Scientist: The target is a type II toxin-antitoxin system RelE/ParE family toxin, with this sequence: MYRVEVKPSVWKDLRRLPAGMVARIRRWIDSLASNPFPNQCVKLSNAERLWRIRVGDYRIVYEVDTAARLVIVYYVRHRREVYRGI

The starting binder is: QEMTDEQKYAIEYLVDVLDDPLKEGKADVAYAIIVAVFGEEGEDSLKVLEKFIKLLEKIVKKYGKKFSKKMVKKMKKLIKKLKKLLKKLKNQ

Co-folded model of the target and the binder:
């Protein structure tokens, strides 16, 4: 089992999302403890230990340290269209 | 042109997310997050970084009054660090 740590800013952001989406995202985050590399994960090529999962229109970006048995969740958010028009 | 409350929040959230790895010297983590959030399929990662820096500069210049002084200071520090990263990546 991996220890899963979620950055404080991510926890703050989750409180602002619809409850159904929060539940779905939490299930994905919790599942990383038993399997940090689900089939739908994508390795980010410009970082050594970063991965991404898409959950609907949201993206979970996380780091896996296999030696330390640690997962760090850095980002859970929408695609970039929320920034569109700025 | 007005910035929506959702846009303001999304910007603040992303700035806070990027601040942590950059303070820890993990520039590659910050870069990967930016590309993952802003990048389109097949888009050049350096161009994505350039576009993100320009977006932050525009936000500080046009919408700075919508944000706290502390947040604007964070944005300016972030811009400096990302420009340094961009210069380093272009020279490799």
């Amino acid at each position: 089992m991996y220890r899963v740590e979620v950055k404080p800013s991510v926890w703050k952001d989750l409180r602002r999302l619809p409850a159904g989406m929060v539940a779905r995202i939490r299930r994905w985050i919790d599942s990383l403890a038993s399997n940090p590399f689900p089939n739908q994960c994508v390795k980010l090529s410009n970082a050594e230990r970063l991965w991404r999962i898409r959950v609907g229109d949201y993206r979970i970006v996380y780091e896996v340290d296999t030696a330390a048995r640690l997962v760090i969740v850095y980002y859970v958010r929408h695609r970039r269209e929320v920034y569109r028009g700025i | 042109q007005e910035m929506t409350d959702e846009q303001k929040y999304a910007i603040e959230y992303l700035v806070d997310v990027l601040d942590d790895p950059l303070k820890e010297g993990k520039a590659d983590v910050a870069y990967a997050i930016i590309v993952a959030v802003f990048g389109e399929e097949g888009e050049d990662s350096l161009k994505v970084l350039e576009k993100f820096i320009k977006l932050l500069e525009k936000i500080v210049k046009k919408y700075g009054k919508k944000f706290s002084k502390k947040m604007v200071k964070k944005m300016k520090k972030l811009i400096k660090k990302l420009k340094k990263l961009l210069k380093k990546l272009k020279n490799q």

Colleague: Every structure and change in binding discussed here is a computational prediction, not a measurement.

Scientist: Do F to R at position 38 and K to R at position 58 of the binder strengthen binding?

Colleague: No, predicted binding stays about the same. Binder R38 still lies against target Y83, but both it and binder E40 lose hold of target R80, perhaps because the arginines repel. Binder R58 keeps the hydrogen bond to the backbone of target I86. The starting design remains the running best.

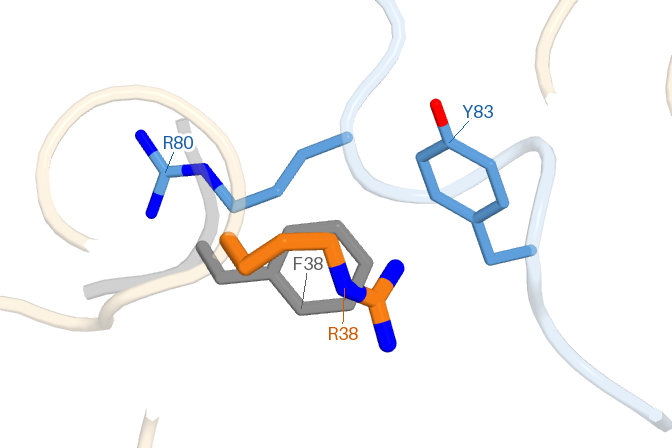
F to R at position 38 near target R80 and Y83, with the old side chain gray, the new one orange and target residues blue. Here and below, any dashes link polar atoms that lie close in one sampled model; only those that persist from model to model count as bonds in the text.

Scientist: Should I expect I to R at position 11 and L to A at position 14 to leave binding intact, or change it?

Colleague: Change it, much for the worse, according to the prediction. In the binder's first helix, I11 rests on target Y83, and L14 on target Y75 and Y83. The mutant cannot be placed reliably on the target. Adding charge and removing bulk probably spoils this hydrophobic patch, though the two effects cannot be separated.

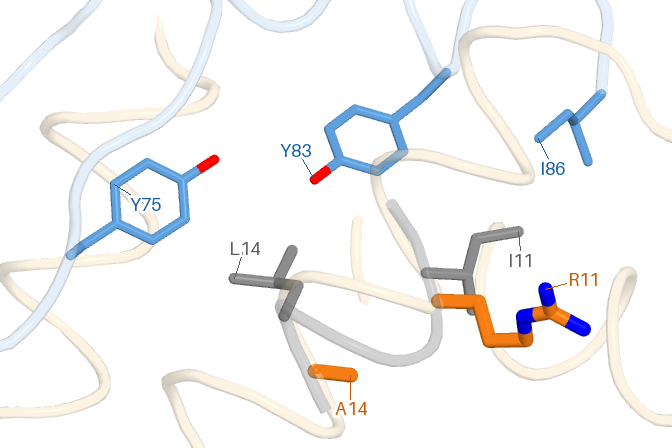
I to R at position 11 and L to A at position 14, laid onto the earlier pose beside target Y75, Y83 and I86.

Scientist: Is F to I at position 38, with E to Q at position 40, harmful or helpful?

Colleague: Neither, the model suggests. Binder I38 still meets target Y83, while both positions let go of target R80, salt bridge included. As before, those contacts with R80 look dispensable.

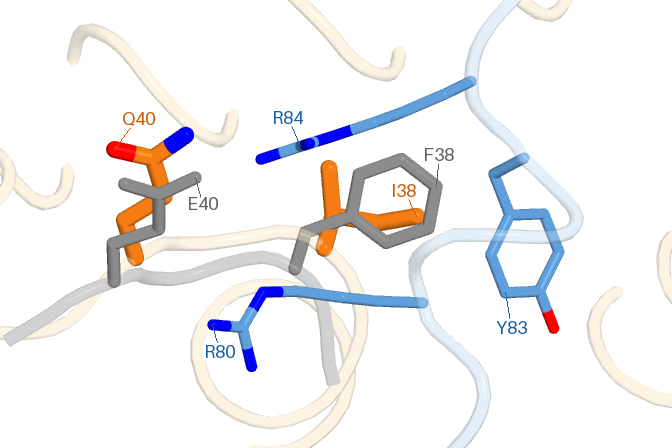
F to I at position 38 and E to Q at position 40, with target R80, Y83 and R84.

Scientist: With Q to D at position 7 and A to D at position 36, does the mutant bind more tightly or more loosely than the running best?

Colleague: More tightly, as modelled, so it becomes the running best. In the binder's second helix, D36 keeps alanine's contact with target L44 and adds salt bridges to target R52 and R59. Binder D7 gives up hydrogen bonds to the backbone of target V82 and R84. Placing an acid between two arginines is the likelier source of the gain, but the substitutions come together.

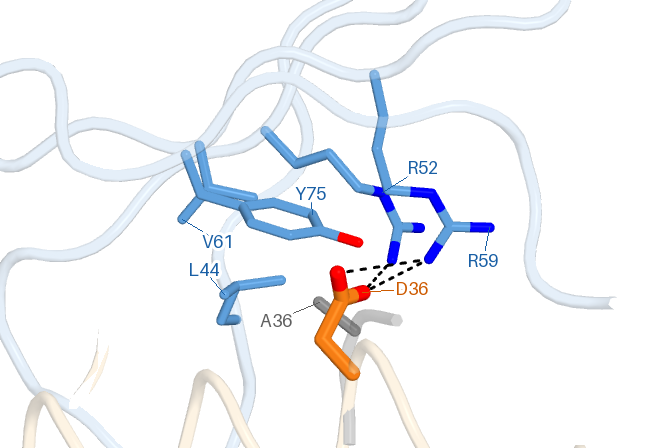
A to D at position 36, among target L44, R52, R59, V61 and Y75.

Scientist: Does the mutant with K to A at position 26 and D to G at position 36 bind more tightly than the running best?

Colleague: No, it is predicted to bind far less tightly, and its placement is uncertain. The substitutions remove the side chains linking binder K26 to target E63 and Y74, and binder D36 to target R52 and R59. Glycine may also loosen the second helix.

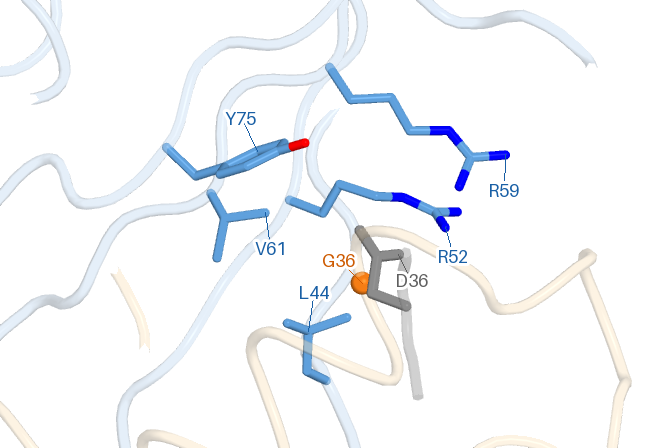
D to G at position 36, with target L44, R52 and R59.

Scientist: Is E to L at position 24, with Y to H at position 31, a neutral change for binding?

Colleague: Yes, neutral in the prediction. Binder L24 cannot keep the salt bridge to target K7, and binder H31 only grazes target N46, where tyrosine rested. Neither contact seems essential.

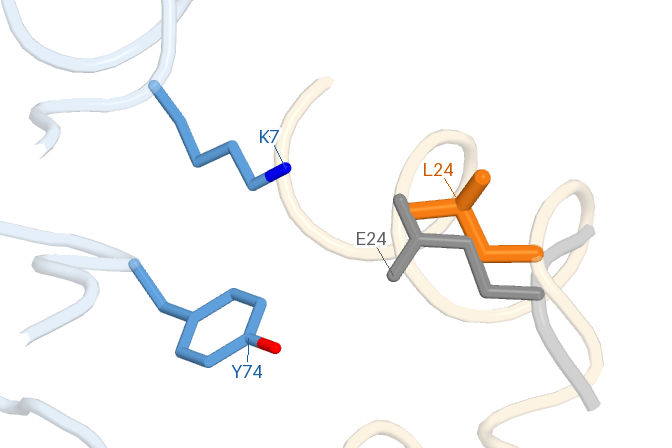
E to L at position 24, near target K7 and Y74.

Scientist: Do Y to H at position 9, Y to H at position 31 and V to T at position 37 strengthen binding?

Colleague: No, computed binding hardly moves. Binder H9 keeps a hydrogen bond to target R16 but no longer reaches target D13 or R77. Binder H31 just brushes target N46, and binder T37 stays on target Y75 while leaving Y83. The running best is unchanged.

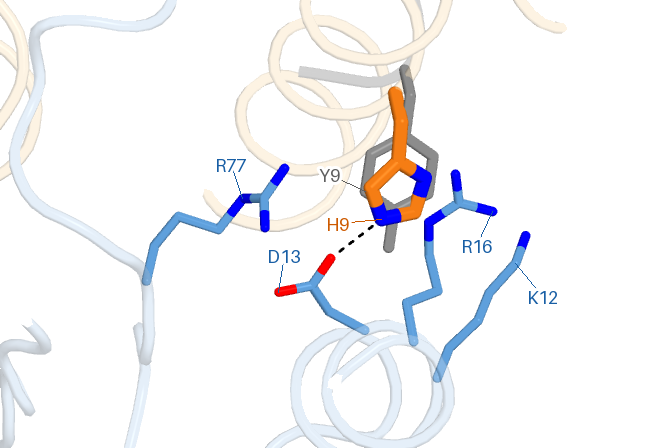
Y to H at position 9, with target K12, D13, R16 and R77.

Scientist: Should I expect K to I at position 26 and I to R at position 59 to preserve binding, or change it?

Colleague: Expect a change for the worse. In the binder's loop, I26 loses the salt bridge to target E63 and the hydrogen bond to target Y74. In its third helix, the new arginine loses isoleucine's hydrophobic contact with target I86. Either loss could contribute.

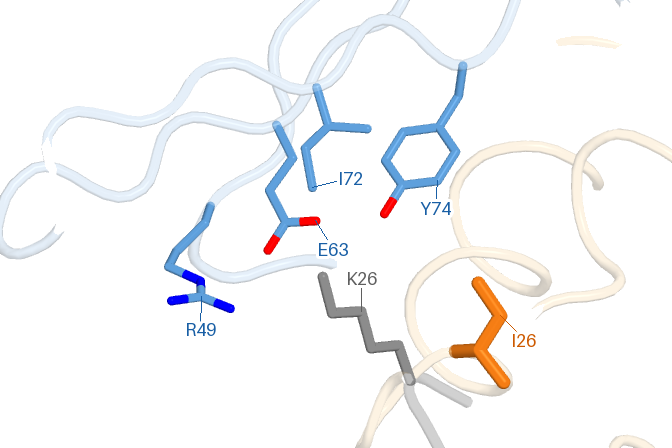
K to I at position 26, near target R49, E63, I72 and Y74.

Scientist: Are D to E at position 20 and V to D at position 37 harmful or helpful?

Colleague: Neither, going by the prediction. The longer binder E20 gains hydrogen bonds to target S9. Binder D37 forms hydrogen bonds with target Y75 and Y83 and a salt bridge with target R77. The cost of stripping water from a carboxylate may cancel what these bonds offer.

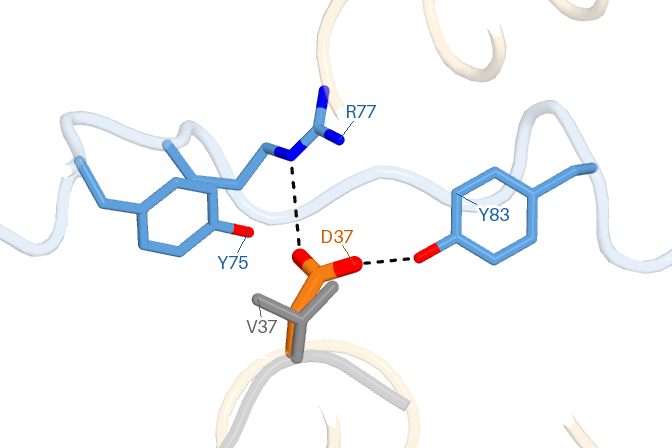
V to D at position 37, beside target Y75, R77 and Y83.

Scientist: With D to E at position 7 and Y to F at position 31, is binding tighter or looser than in the running best?

Colleague: Neither; the mutant is predicted to bind about as well. Binder E7 reaches target I86, to no evident benefit. Binder F31 sits against target N46 as tyrosine does, so the hydroxyl seems unnecessary.

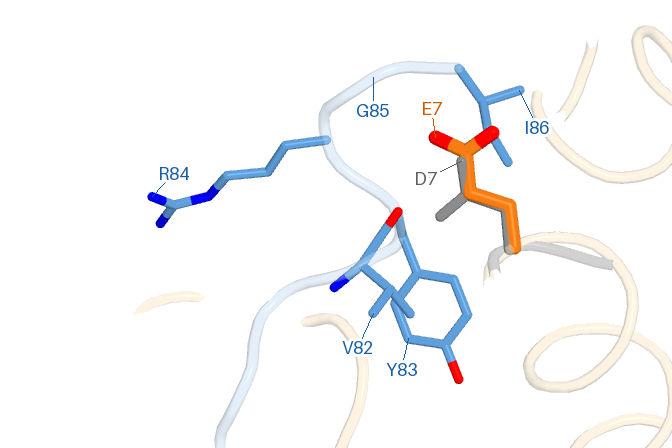
D to E at position 7, near target V82, Y83, R84 and I86.

Scientist: Does the mutant with just Y to H at position 9 and Y to H at position 31 bind more tightly than the running best?

Colleague: Yes, more tightly in the model, and both histidines join the running best. Binder H9 again holds only target R16, binder H31 skims target N46, and binder Y13 gains packing against target V76. These contacts do not readily explain the gain. The earlier mutant that also carries T37 shows no improvement, so threonine appears to offset the benefit in that setting.

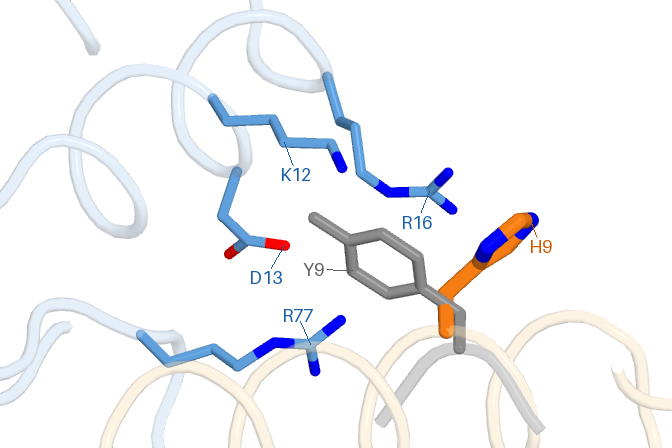
Y to H at position 9, beside target K12, D13, R16 and R77.

Scientist: Is V to E at position 37, with I to Y at position 59, neutral for binding?

Colleague: No, it is predicted to be detrimental. Binder E37 trades contact with target Y75 for salt bridges to target R59 and R77 and a hydrogen bond to Y83. Binder Y59 bonds to the backbone of target R84. Since aspartate is tolerated at position 37, charge alone is an unlikely cause; glutamate's length or the bulky tyrosine may be responsible.

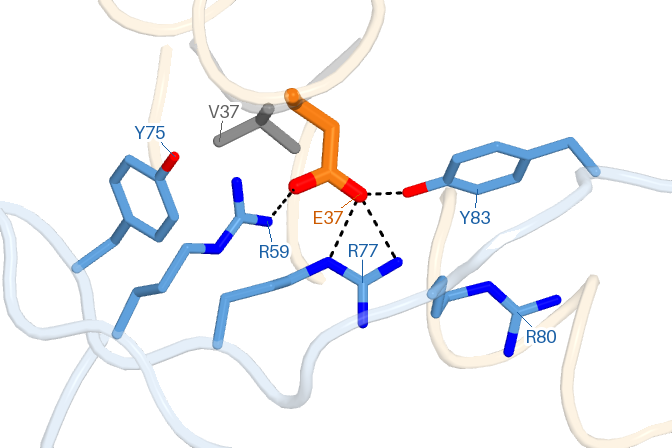
V to E at position 37, among target R59, Y75, R77 and Y83.

Scientist: Do L to I at position 14, E to D at position 24 and K to N at position 26 strengthen binding?

Colleague: No, modelled binding stays much the same. Binder I14 preserves the hydrophobic contact with target Y75. Binder D24 loses the salt bridge to target K7, and binder N26 releases target E63 and Y74. K26 therefore looks replaceable, hinting that the earlier losses involving it owe more to the substitutions at positions 36 and 59.

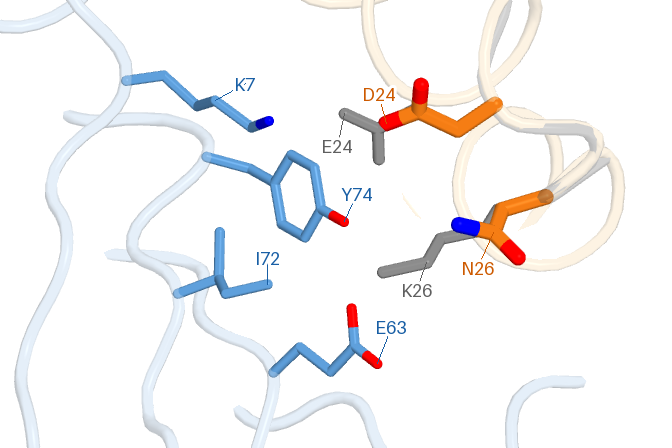
K to N at position 26 and E to D at position 24, with target K7, E63 and Y74.

Scientist: Should I expect H to I at position 9 and A to E at position 10 to leave binding intact, or change it?

Colleague: Change it for the worse, the model says. Binder I9 touches target R16 but loses the hydrogen bond. Binder A10 fits against target V82 and Y83; glutamate there gains a salt bridge to target R77 but approaches the negative target D13. Repulsion, crowding or the missing hydrogen bond could outweigh the new bridge.

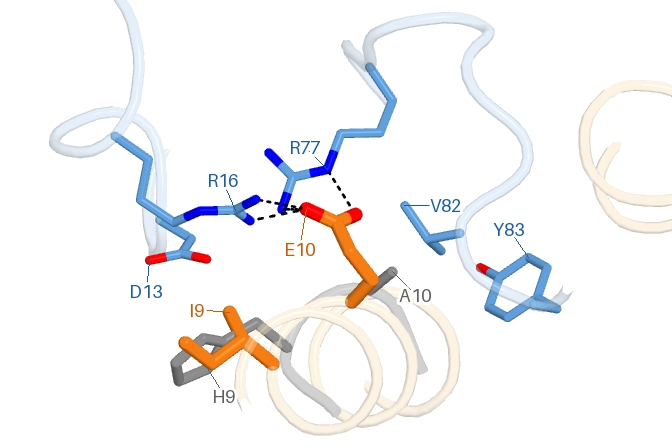
H to I at position 9 and A to E at position 10, with target D13, R16, R77, V82 and Y83.

Scientist: Is E to Y at position 6, with Y to L at position 13, harmful or helpful?

Colleague: Harmful, by prediction. Binder Y13 nestles among target S9, V10, D13, Y75, V76 and R77, and forms a hydrogen bond to the V76 backbone. Leucine, lacking both ring and hydroxyl, touches only target K12. Position 6 hardly meets the target either way, so losing Y13 is the likelier cause.

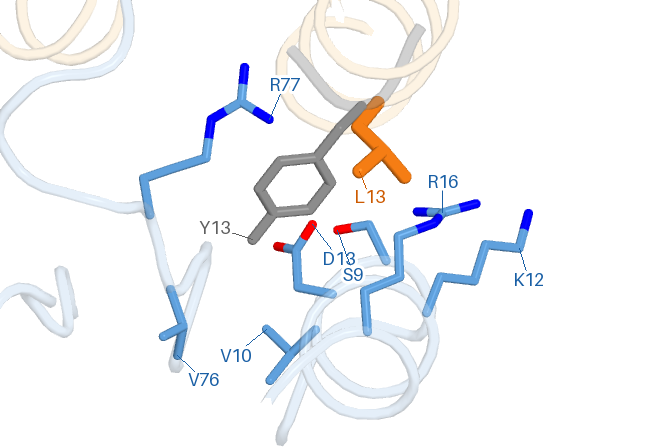
Y to L at position 13, among target S9, V10, K12, D13, V76 and R77.

Scientist: With E to W at position 6, D to W at position 7 and V to W at position 37, does the mutant bind more tightly or more loosely?

Colleague: Far more loosely than the running best, as computed. Binder W6 meets target E81, binder W7 loses contact with target I86, and binder W37 presses on target Y75 and R77, while binder Y13 parts from R77. A large ring at position 37 may crowd the interface, though any of the tryptophans could contribute.

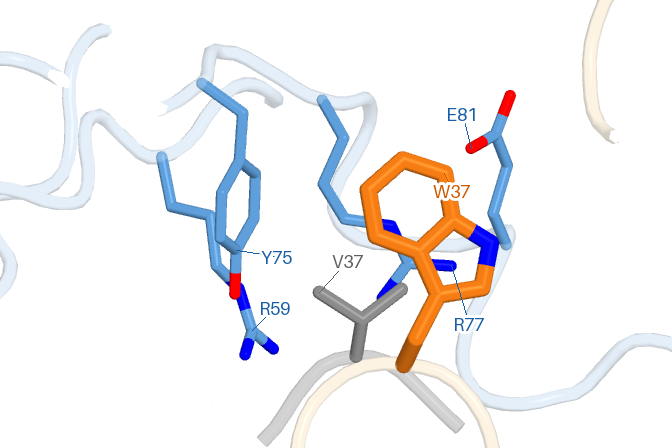
V to W at position 37, with target R59, Y75, R77 and E81.

Scientist: Does the mutant with P to L at position 21, D to N at position 28 and V to T at position 37 bind more tightly than the running best?

Colleague: Yes, predicted binding is tighter, and all three are carried forward. Binder L21 lies on target Y74 as proline does, and may suit the helix better. Binder N28 makes no lasting contact but removes a negative charge near target E48. Binder T37 shifts from target Y75 to R77, while binder I33 settles on Y75. Threonine brings no gain in its earlier setting, so its partners may matter more.

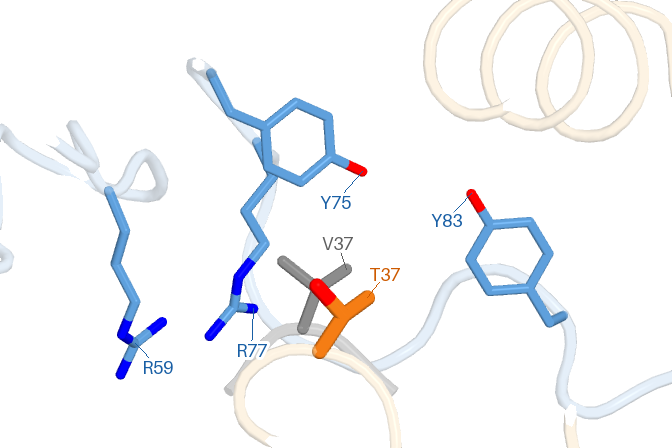
V to T at position 37, near target R59, Y75, R77 and Y83.

Scientist: Is A to E at position 10, with E to D at position 40, a neutral change?

Colleague: No, it is predicted to be strongly detrimental. Binder E10 again pairs with target R77 close to target D13, and binder D36 loses its own bonds to R77. Position 40 has no stable contact before or after. Both mutants carrying E10 lose ground, suggesting that a long acidic side chain fits poorly here.

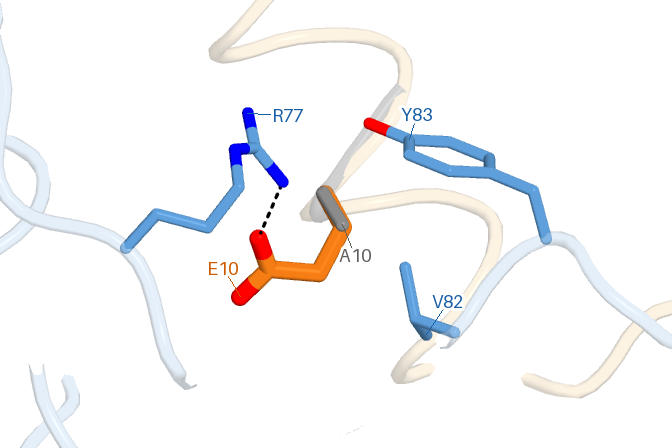
A to E at position 10, beside target R77, V82 and Y83.

Scientist: Which design is best overall?

Colleague: The one carrying D7, H9, L21, N28, H31, D36 and T37. It is predicted to bind far better than the start, with a confidently modelled interface. Its sequence is: QEMTDEDKHAIEYLVDVLDDLLKEGKANVAHAIIVDTFGEEGEDSLKVLEKFIKLLEKIVKKYGKKFSKKMVKKMKKLIKKLKKLLKKLKNQ

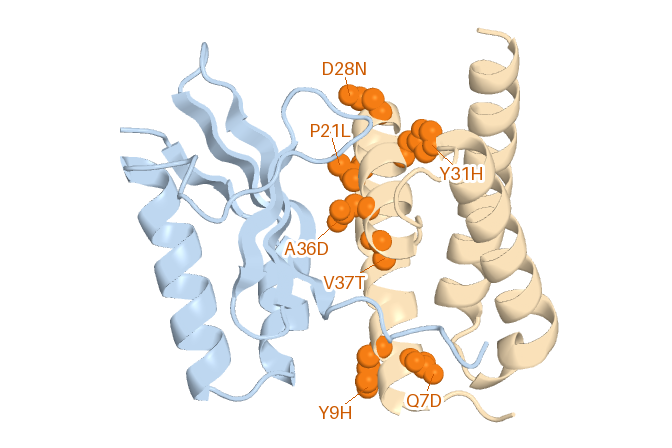
The final complex, with the target pale blue, the binder pale orange and side chains that differ from the start as orange spheres.

Scientist: What does this target want from a binder?

Colleague: The predictions favor hydrophobic cover for the target's tyrosines: binder A10 and I11 on Y83, binder L14, V17 and I33 on Y75, and binder L21 and V29 on Y74. They also favor tyrosine at position 13, bonded to the backbone of target V76, and aspartate at position 36 among the target's arginines, R52 and R77 in the final model. Histidines at positions 9 and 31 help as a pair, and position 37 suits a compact side chain. The salt bridges from binder positions 24, 26 and 40 appear optional.

They disfavor glutamate at position 10, long or bulky side chains at 37, glycine at 36, and adding charge at 11 while shrinking 14, although each of these is inferred from combined substitutions. An extra salt bridge is no guarantee of better predicted binding, especially where a small hydrophobic side chain already fits.